# Side-chain changes in a minibinder against a DUF5615 domain protein

The binder covers a strand near the C-terminus of a bacterial DUF5615 domain-containing protein, together with an acidic helical patch and neighbouring loops. The strand offers backbone hydrogen bonds and a mixture of arginines and nonpolar side chains.

Target sequence: MSLKLDENLDVRLVSMLRDEGFDVDTVRDEGLSGSSDEVIYQVCRDSRRVLVTLDLDFANPVRYPPEPTEGIVVVRVPRPLLGLIRATLLDALPEIKSGPLKGSLWIVEPGRIRVHEHRKGNGEEESE

Starting minibinder, 63 residues: QLKPITLNVKKKDGEKVYKSIKKILPKGSDKRDILFKKDENGKPYSVIEFEADGYRISLILRN

Folding the sequences together gives this model.
Amino acid sequence: MSLKLDENLDVRLVSMLRDEGFDVDTVRDEGLSGSSDEVIYQVCRDSRRVLVTLDLDFANPVRYPPEPTEGIVVVRVPRPLLGLIRATLLDALPEIKSGPLKGSLWIVEPGRIRVHEHRKGNGEEESE
Amino acid sequence: QLKPITLNVKKKDGEKVYKSIKKILPKGSDKRDILFKKDENGKPYSVIEFEADGYRISLILRN
């Protein structure tokens, strides 16, 4: 599974995720530091990578639709401490590795994943 | 004032059961929560929690 970490995530989280077997790049390593959120979204979509971020602006499915993406993971913690972010991600890794992330928005919190998934249009395909 | 329903489901079936219920009971939020819990012995399990047609549904995922 290929991830792109937003610039707000500590570089030590990159090492942790690579040790867990993920293919990780970062916004910084691709020269995208300071890019708008829309550019970061488009790059993740086009490069077929899951976006991992602390920025709640990406939790807007109208502005950043998750459906054409490999998934959007927004980590939300009460305080932006490395230890808490790390523990929160580690607890969610089994679901990230095997769960229905593609095309979905996941808000990952301590002890909880909130899944926002696009529902199939009920009126268009009700006969199936 | 949602009516609570609790079902025990094998962990491997959790997402399939969720989708089946939403197909039958399509009204309500498209969101669901995956809660990470531990039983009385410290053994981890998870719960899929969501709303459907006036119900709050909890799928207890166990193997």

The binder's second strand pairs with the target backbone at G111, I113 and V115, while its first helix reaches target E95 and P100. Each design below alters the working design, meaning the best one so far, and is compared with it. Changed residues belong to the binder, and their contact partners to the target. All structures and binding effects are computed, not measured.

## 1. R32W/D33Y

R32 lies against target V115 and forms a salt bridge with E117, while D33 touches R112 and bridges to R114. Replacing both is expected to reduce affinity. W32 rests on P100 and V115, and Y33 on R112 and R114, but this packing apparently does not repay the lost salt bridges.

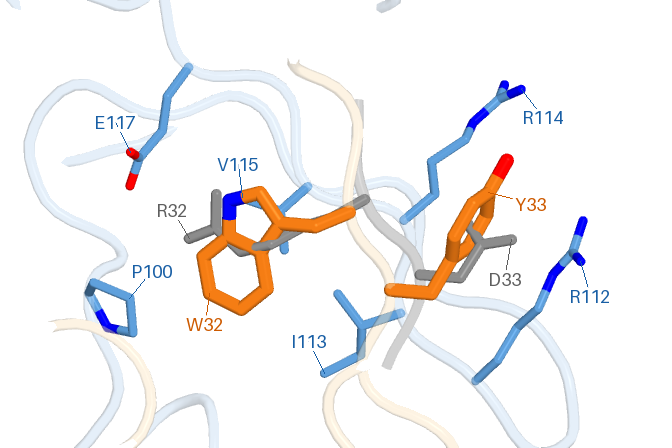
R32W/D33Y beside target P100, R112, R114, V115 and E117, with old side chains gray, new ones orange and target residues blue. The close-ups each come from a single predicted structure, whose polar contacts are dashed; a bond that most other predictions lack is treated as absent in the text.

## 2. D30L/F36D

D30 touches target R119. F36 sits among D91, A92, E95 and I113, with its backbone bonded to G111. This design is a far poorer predicted binder and cannot be placed reliably on the target. Repulsion between D36 and the acidic patch is a plausible contributor.

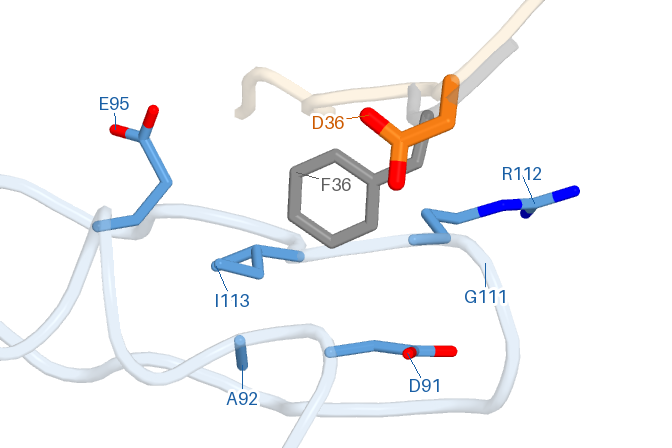
F36D, overlaid on the working design's pose, near target D91, E95 and I113.

## 3. R32T/F36D

The same replacement of F36, by target D91 and E95, now accompanies a change to R32, the partner of E117. By the model, binding becomes much less likely. No dependable pose emerges; an acid among acids and a missing salt bridge could both matter.

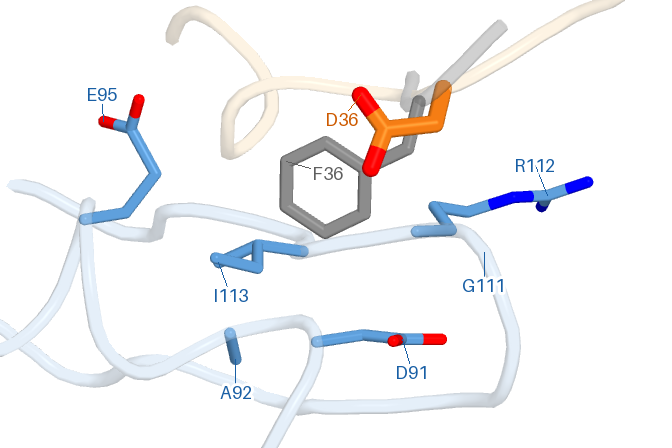
F36D, superimposed on the working design's pose, with target D91, A92 and E95.

## 4. K23Y/K31I

K23, in the first helix, has no lasting target contact, whereas K31 leans on H116. The pair is expected to reduce affinity sharply. The binder's position becomes uncertain, so contacts cannot explain the loss.

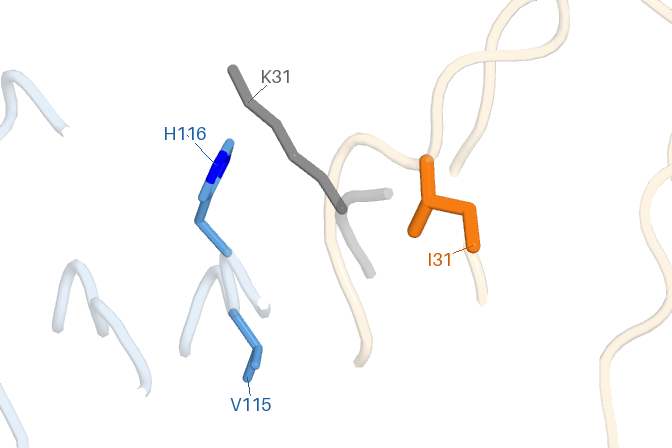
K31I, laid onto the working design's pose, beside target V115 and H116.

## 5. E15V/F36S

E15 touches target P100 near the like-charged E117, and F36 lies between the helical patch and I113. Predicted binding is essentially unchanged, and the changes are not kept. V15 still meets P100, S36 retains only G111, and binder I34 gains packing against I113. Relief of repulsion at position 15 may offset the loss of the ring.

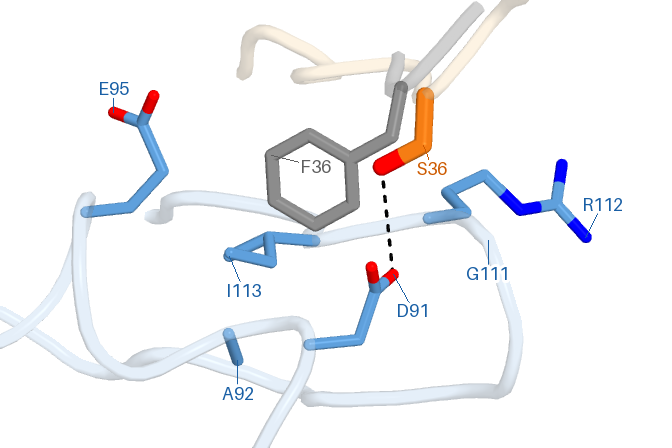
F36S with target D91, E95, G111 and I113.

## 6. K23Y/F36W

Tyrosine replaces K23, which lacks a steady partner, and tryptophan replaces F36 against target A92 and I113. The result is a much poorer predicted binder, with no trustworthy pose. The larger ring may crowd its site, although K23Y, shared with design 4, could also be responsible.

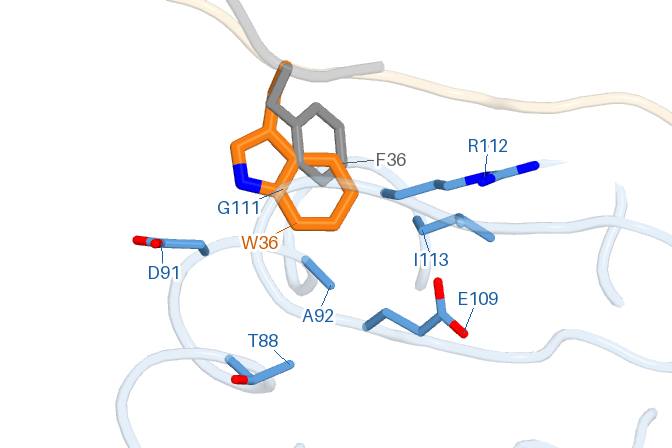
F36W near target T88, D91, A92 and I113.

## 7. D30P/D33G

These aspartates contact target arginines: D30 meets R119, and D33 meets R112 and R114. The model finds this design less likely to bind. P30 touches H116 and bonds to the E117 backbone, but G33 only grazes the target. Losing the R114 salt bridge and loosening the strand with glycine may outweigh those gains.

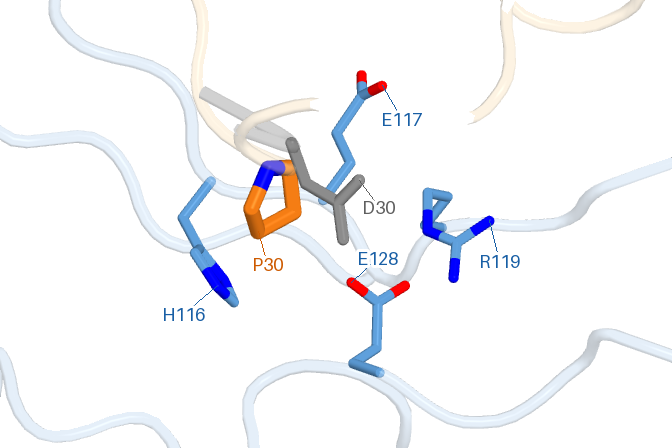
D30P beside target H116, E117 and R119.

## 8. I34W/L35Q

I34 pairs with the backbone of target I113 and touches V115, while L35 lies along R112. A large reduction in affinity is expected. The pose is unresolved, but tryptophan may be too bulky for the middle of the paired strand.

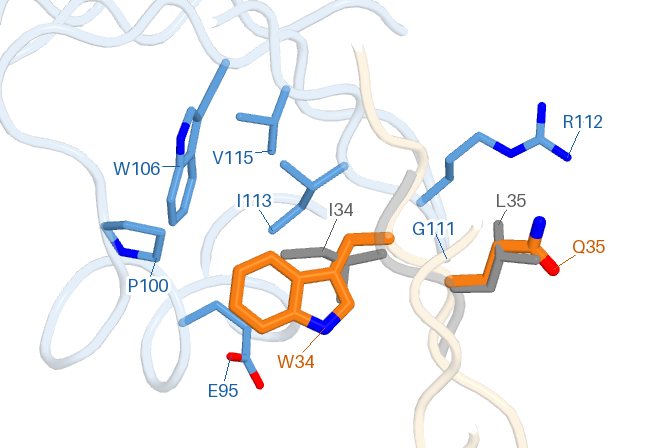
I34W/L35Q with target W106, R112, I113 and V115.

## 9. D30S/L35D

D30 and L35 rest against target R119 and R112, respectively. With both replaced, the design is far less likely to bind, by the model, and has no reliable placement. Although aspartate could attract R112, it favours strands poorly and lacks leucine's nonpolar surface, which may matter more.

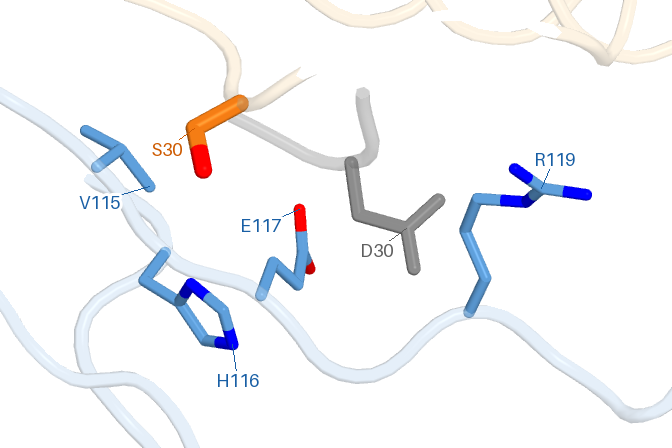
D30S, overlaid on the working design's pose, near target H116, E117 and R119.

## 10. D33S/L35K

Both original residues touch target R112, and D33 also pairs its charge with R114. This is a poorer predicted binder. S33 scarcely reaches the target, and K35 puts a positive charge close to R112, probably a poor match for this arginine-bearing face.

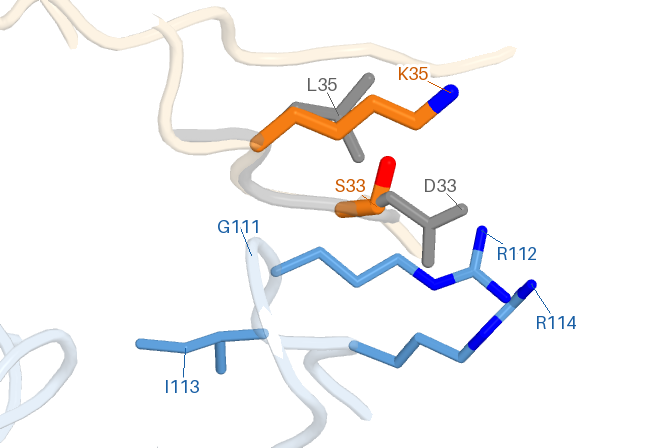
D33S/L35K opposite target R112 and R114.

## 11. I34W/L35S

I34, next to target I113 and V115, again becomes tryptophan, while L35, on R112, becomes serine. Expected affinity falls steeply, and the model settles on no clear pose. The resemblance to design 8 casts suspicion on tryptophan, but both designs also remove the leucine.

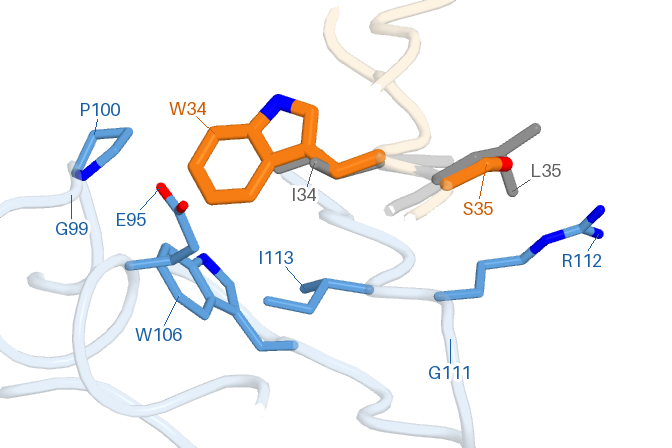
I34W/L35S near target E95, P100, W106 and R112.

## 12. S46K

S46, on the binder's third strand, makes no persistent contact with the target. The change is expected to enhance affinity. K46 forms a salt bridge with E95, and binder K31 now touches R114 despite their like charges. Lysine's reach to the acidic patch probably explains the gain, and S46K enters the working design.

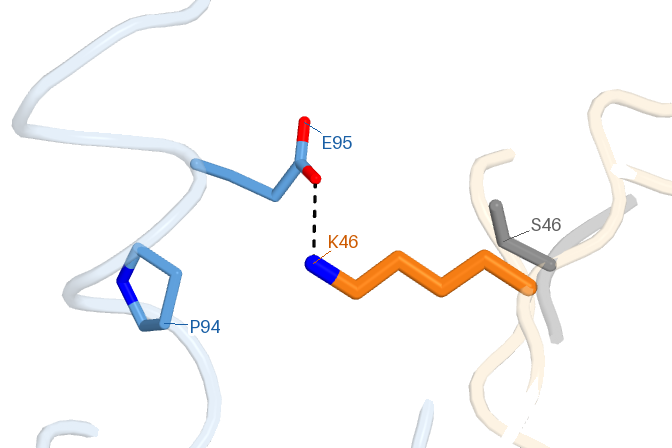
S46K beside target P94 and E95.

## 13. K22R/D30H

In the working design, helix residue K22 has no steady partner and D30 only brushes target V115 and E117. The new design is a better predicted binder. R22 forms a salt bridge with E117 and a backbone hydrogen bond with the like-charged R119. H30 pairs with the E117 backbone and touches R119, while binder K27 gains contact with R119 and G121. A longer interface is the likely benefit, and both changes are carried forward.

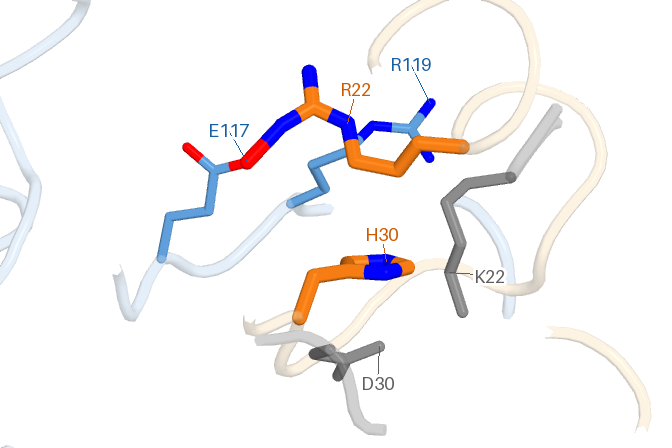
K22R/D30H with target E117 and R119.

## 14. L35T/F36Y

L35 covers target R112, and F36 contacts D91, E95, G111 and I113. By the model, the altered design is less likely to bind. Y36 hydrogen-bonds to E95, but T35 hardly meets R112, and binder D33 also stops packing there. The new polar bond seems not to compensate for the reduced packing.

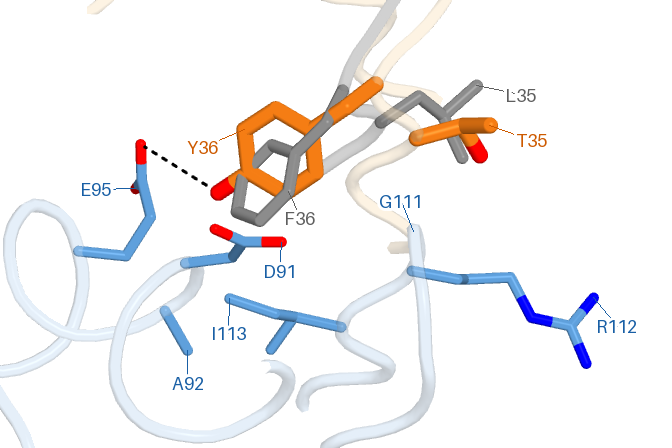
L35T/F36Y near target E95, G111, R112 and I113.

## 15. K23W/F36R

K23 now skims target R119, while F36 spans the acidic patch and I113. These changes are expected to reduce affinity greatly. W23 remains peripheral, and R36 gains a salt bridge with D91 but leaves I113. Binder K27 also loses R119. Lost packing at both ends of the interface may outweigh the charge pairing.

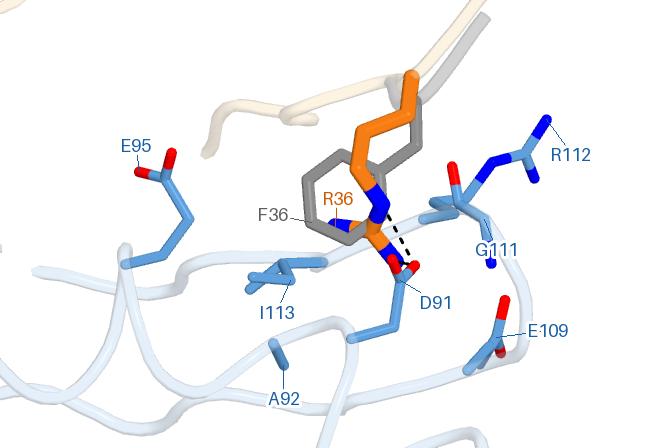
F36R with target D91, E95, G111 and I113.

## 16. D33Y/I34T

D33 forms a salt bridge with target R114, beside the backbone bond from I34 to I113. A far poorer predicted binder results. Y33 lies on R112 and R114 without a salt bridge, and T34 keeps its backbone bond and touches E95. Binder K31 loses H116 and binder R32 its bridge to E117, suggesting a disturbance along the strand.

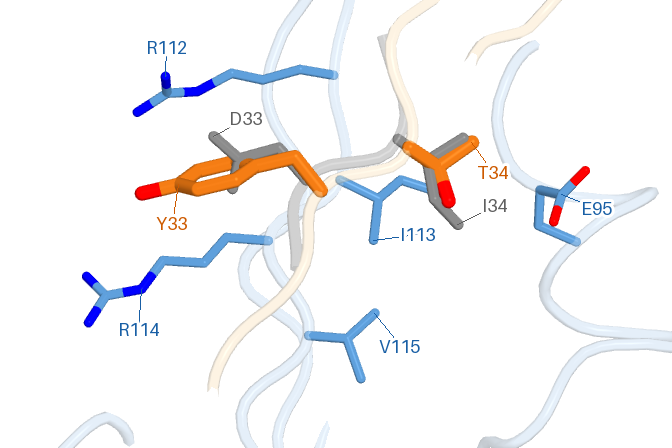
D33Y/I34T beside target E95, R112, I113 and R114.

## 17. K27Q/F36H

Loop residue K27 lies along target R119 to N122, and F36 meets D91, E95, G111 and I113. Binding is less likely in the model. Q27 makes only glancing contact, while H36 hydrogen-bonds to D91 and E95 but gives up I113. Either loss of packing could account for the result.

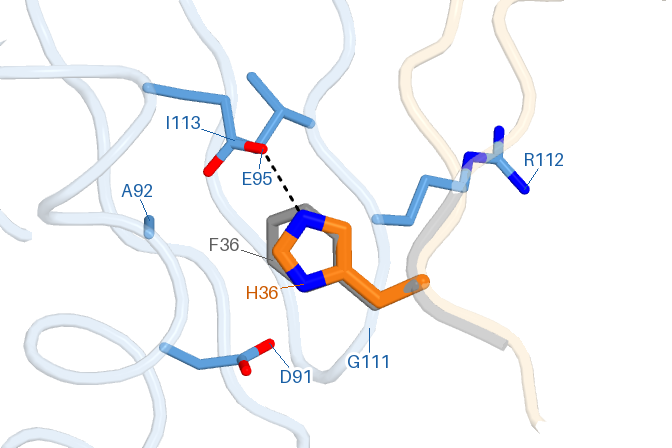
F36H near target D91, E95 and I113.

## 18. D33E/K46Q

D33 and K46 form salt bridges with target R114 and E95, respectively. Expected affinity stays about level, and the working design is retained. E33 bridges to both R112 and R114, and Q46 hydrogen-bonds to E95. Both changes may be tolerated, or a gain at one may cancel a loss at the other.

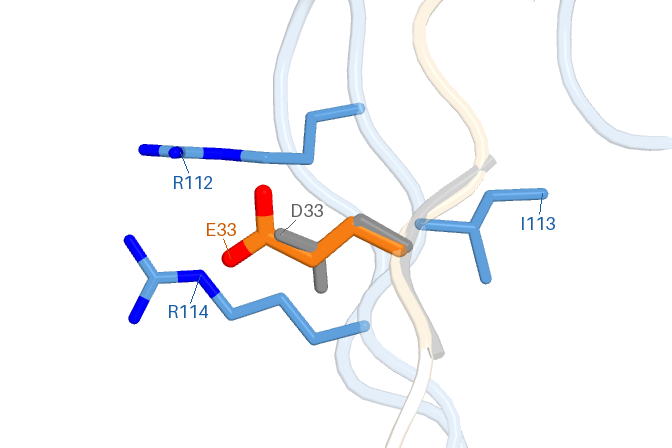
D33E opposite target R112 and R114.

## 19. E15F/K31S

E15 rests on target P100, and K31 touches H116 close to the like-charged R114. Together the changes are expected to enhance affinity, and both are kept. F15 and S31 preserve the P100 and H116 contacts, and binder I34 gains packing on I113, though some packing elsewhere is lost. An aromatic ring on proline and less repulsion near R114 are both plausible causes.

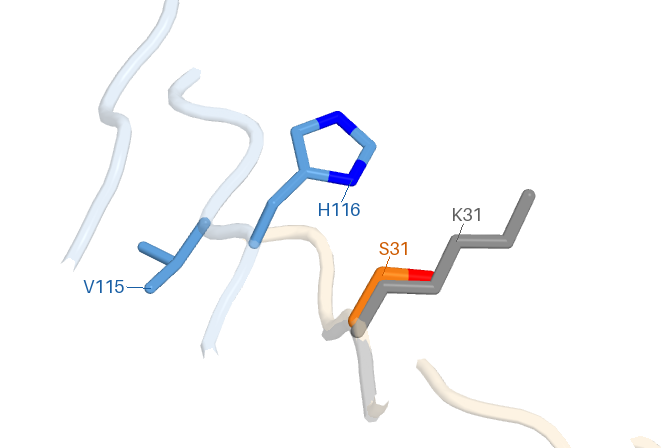
K31S beside target V115 and H116.

## The final design and what the target favours

Design 19 is the best overall. It carries E15F/K22R/D30H/K31S/S46K and is a far better predicted binder than the starting design, with a confidently modelled interface.

Final sequence: QLKPITLNVKKKDGFKVYKSIRKILPKGSHSRDILFKKDENGKPYKVIEFEADGYRISLILRN

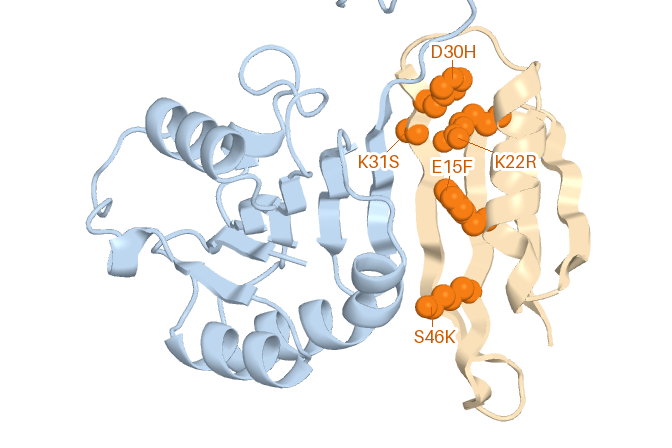
The final complex, with the target pale blue, the binder pale orange and side chains that differ from the start as orange spheres.

The predictions favour a binder strand whose positions 30, 32, 34 and 36 pair with the backbone of target E117, V115, I113 and G111. Along it, they favour arginine at 32 for E117, an acid at 33 for R112 and R114, isoleucine at 34, leucine at 35 against R112, and phenylalanine at 36 against I113, although serine there is tolerated alongside E15V. Around this core, they favour positive side chains at 46 and 22 for target E95 and E117, a nonpolar one at 15 for P100, histidine at 30 and a small neutral residue at 31.

Only S46K is tested alone, so the other preferences are inferred from paired changes. On that evidence, the predictions argue against removing the acid at binder position 33, tryptophan at 34, polar or charged residues at 35, charged or larger residues at 36, and possibly aromatic residues at 23.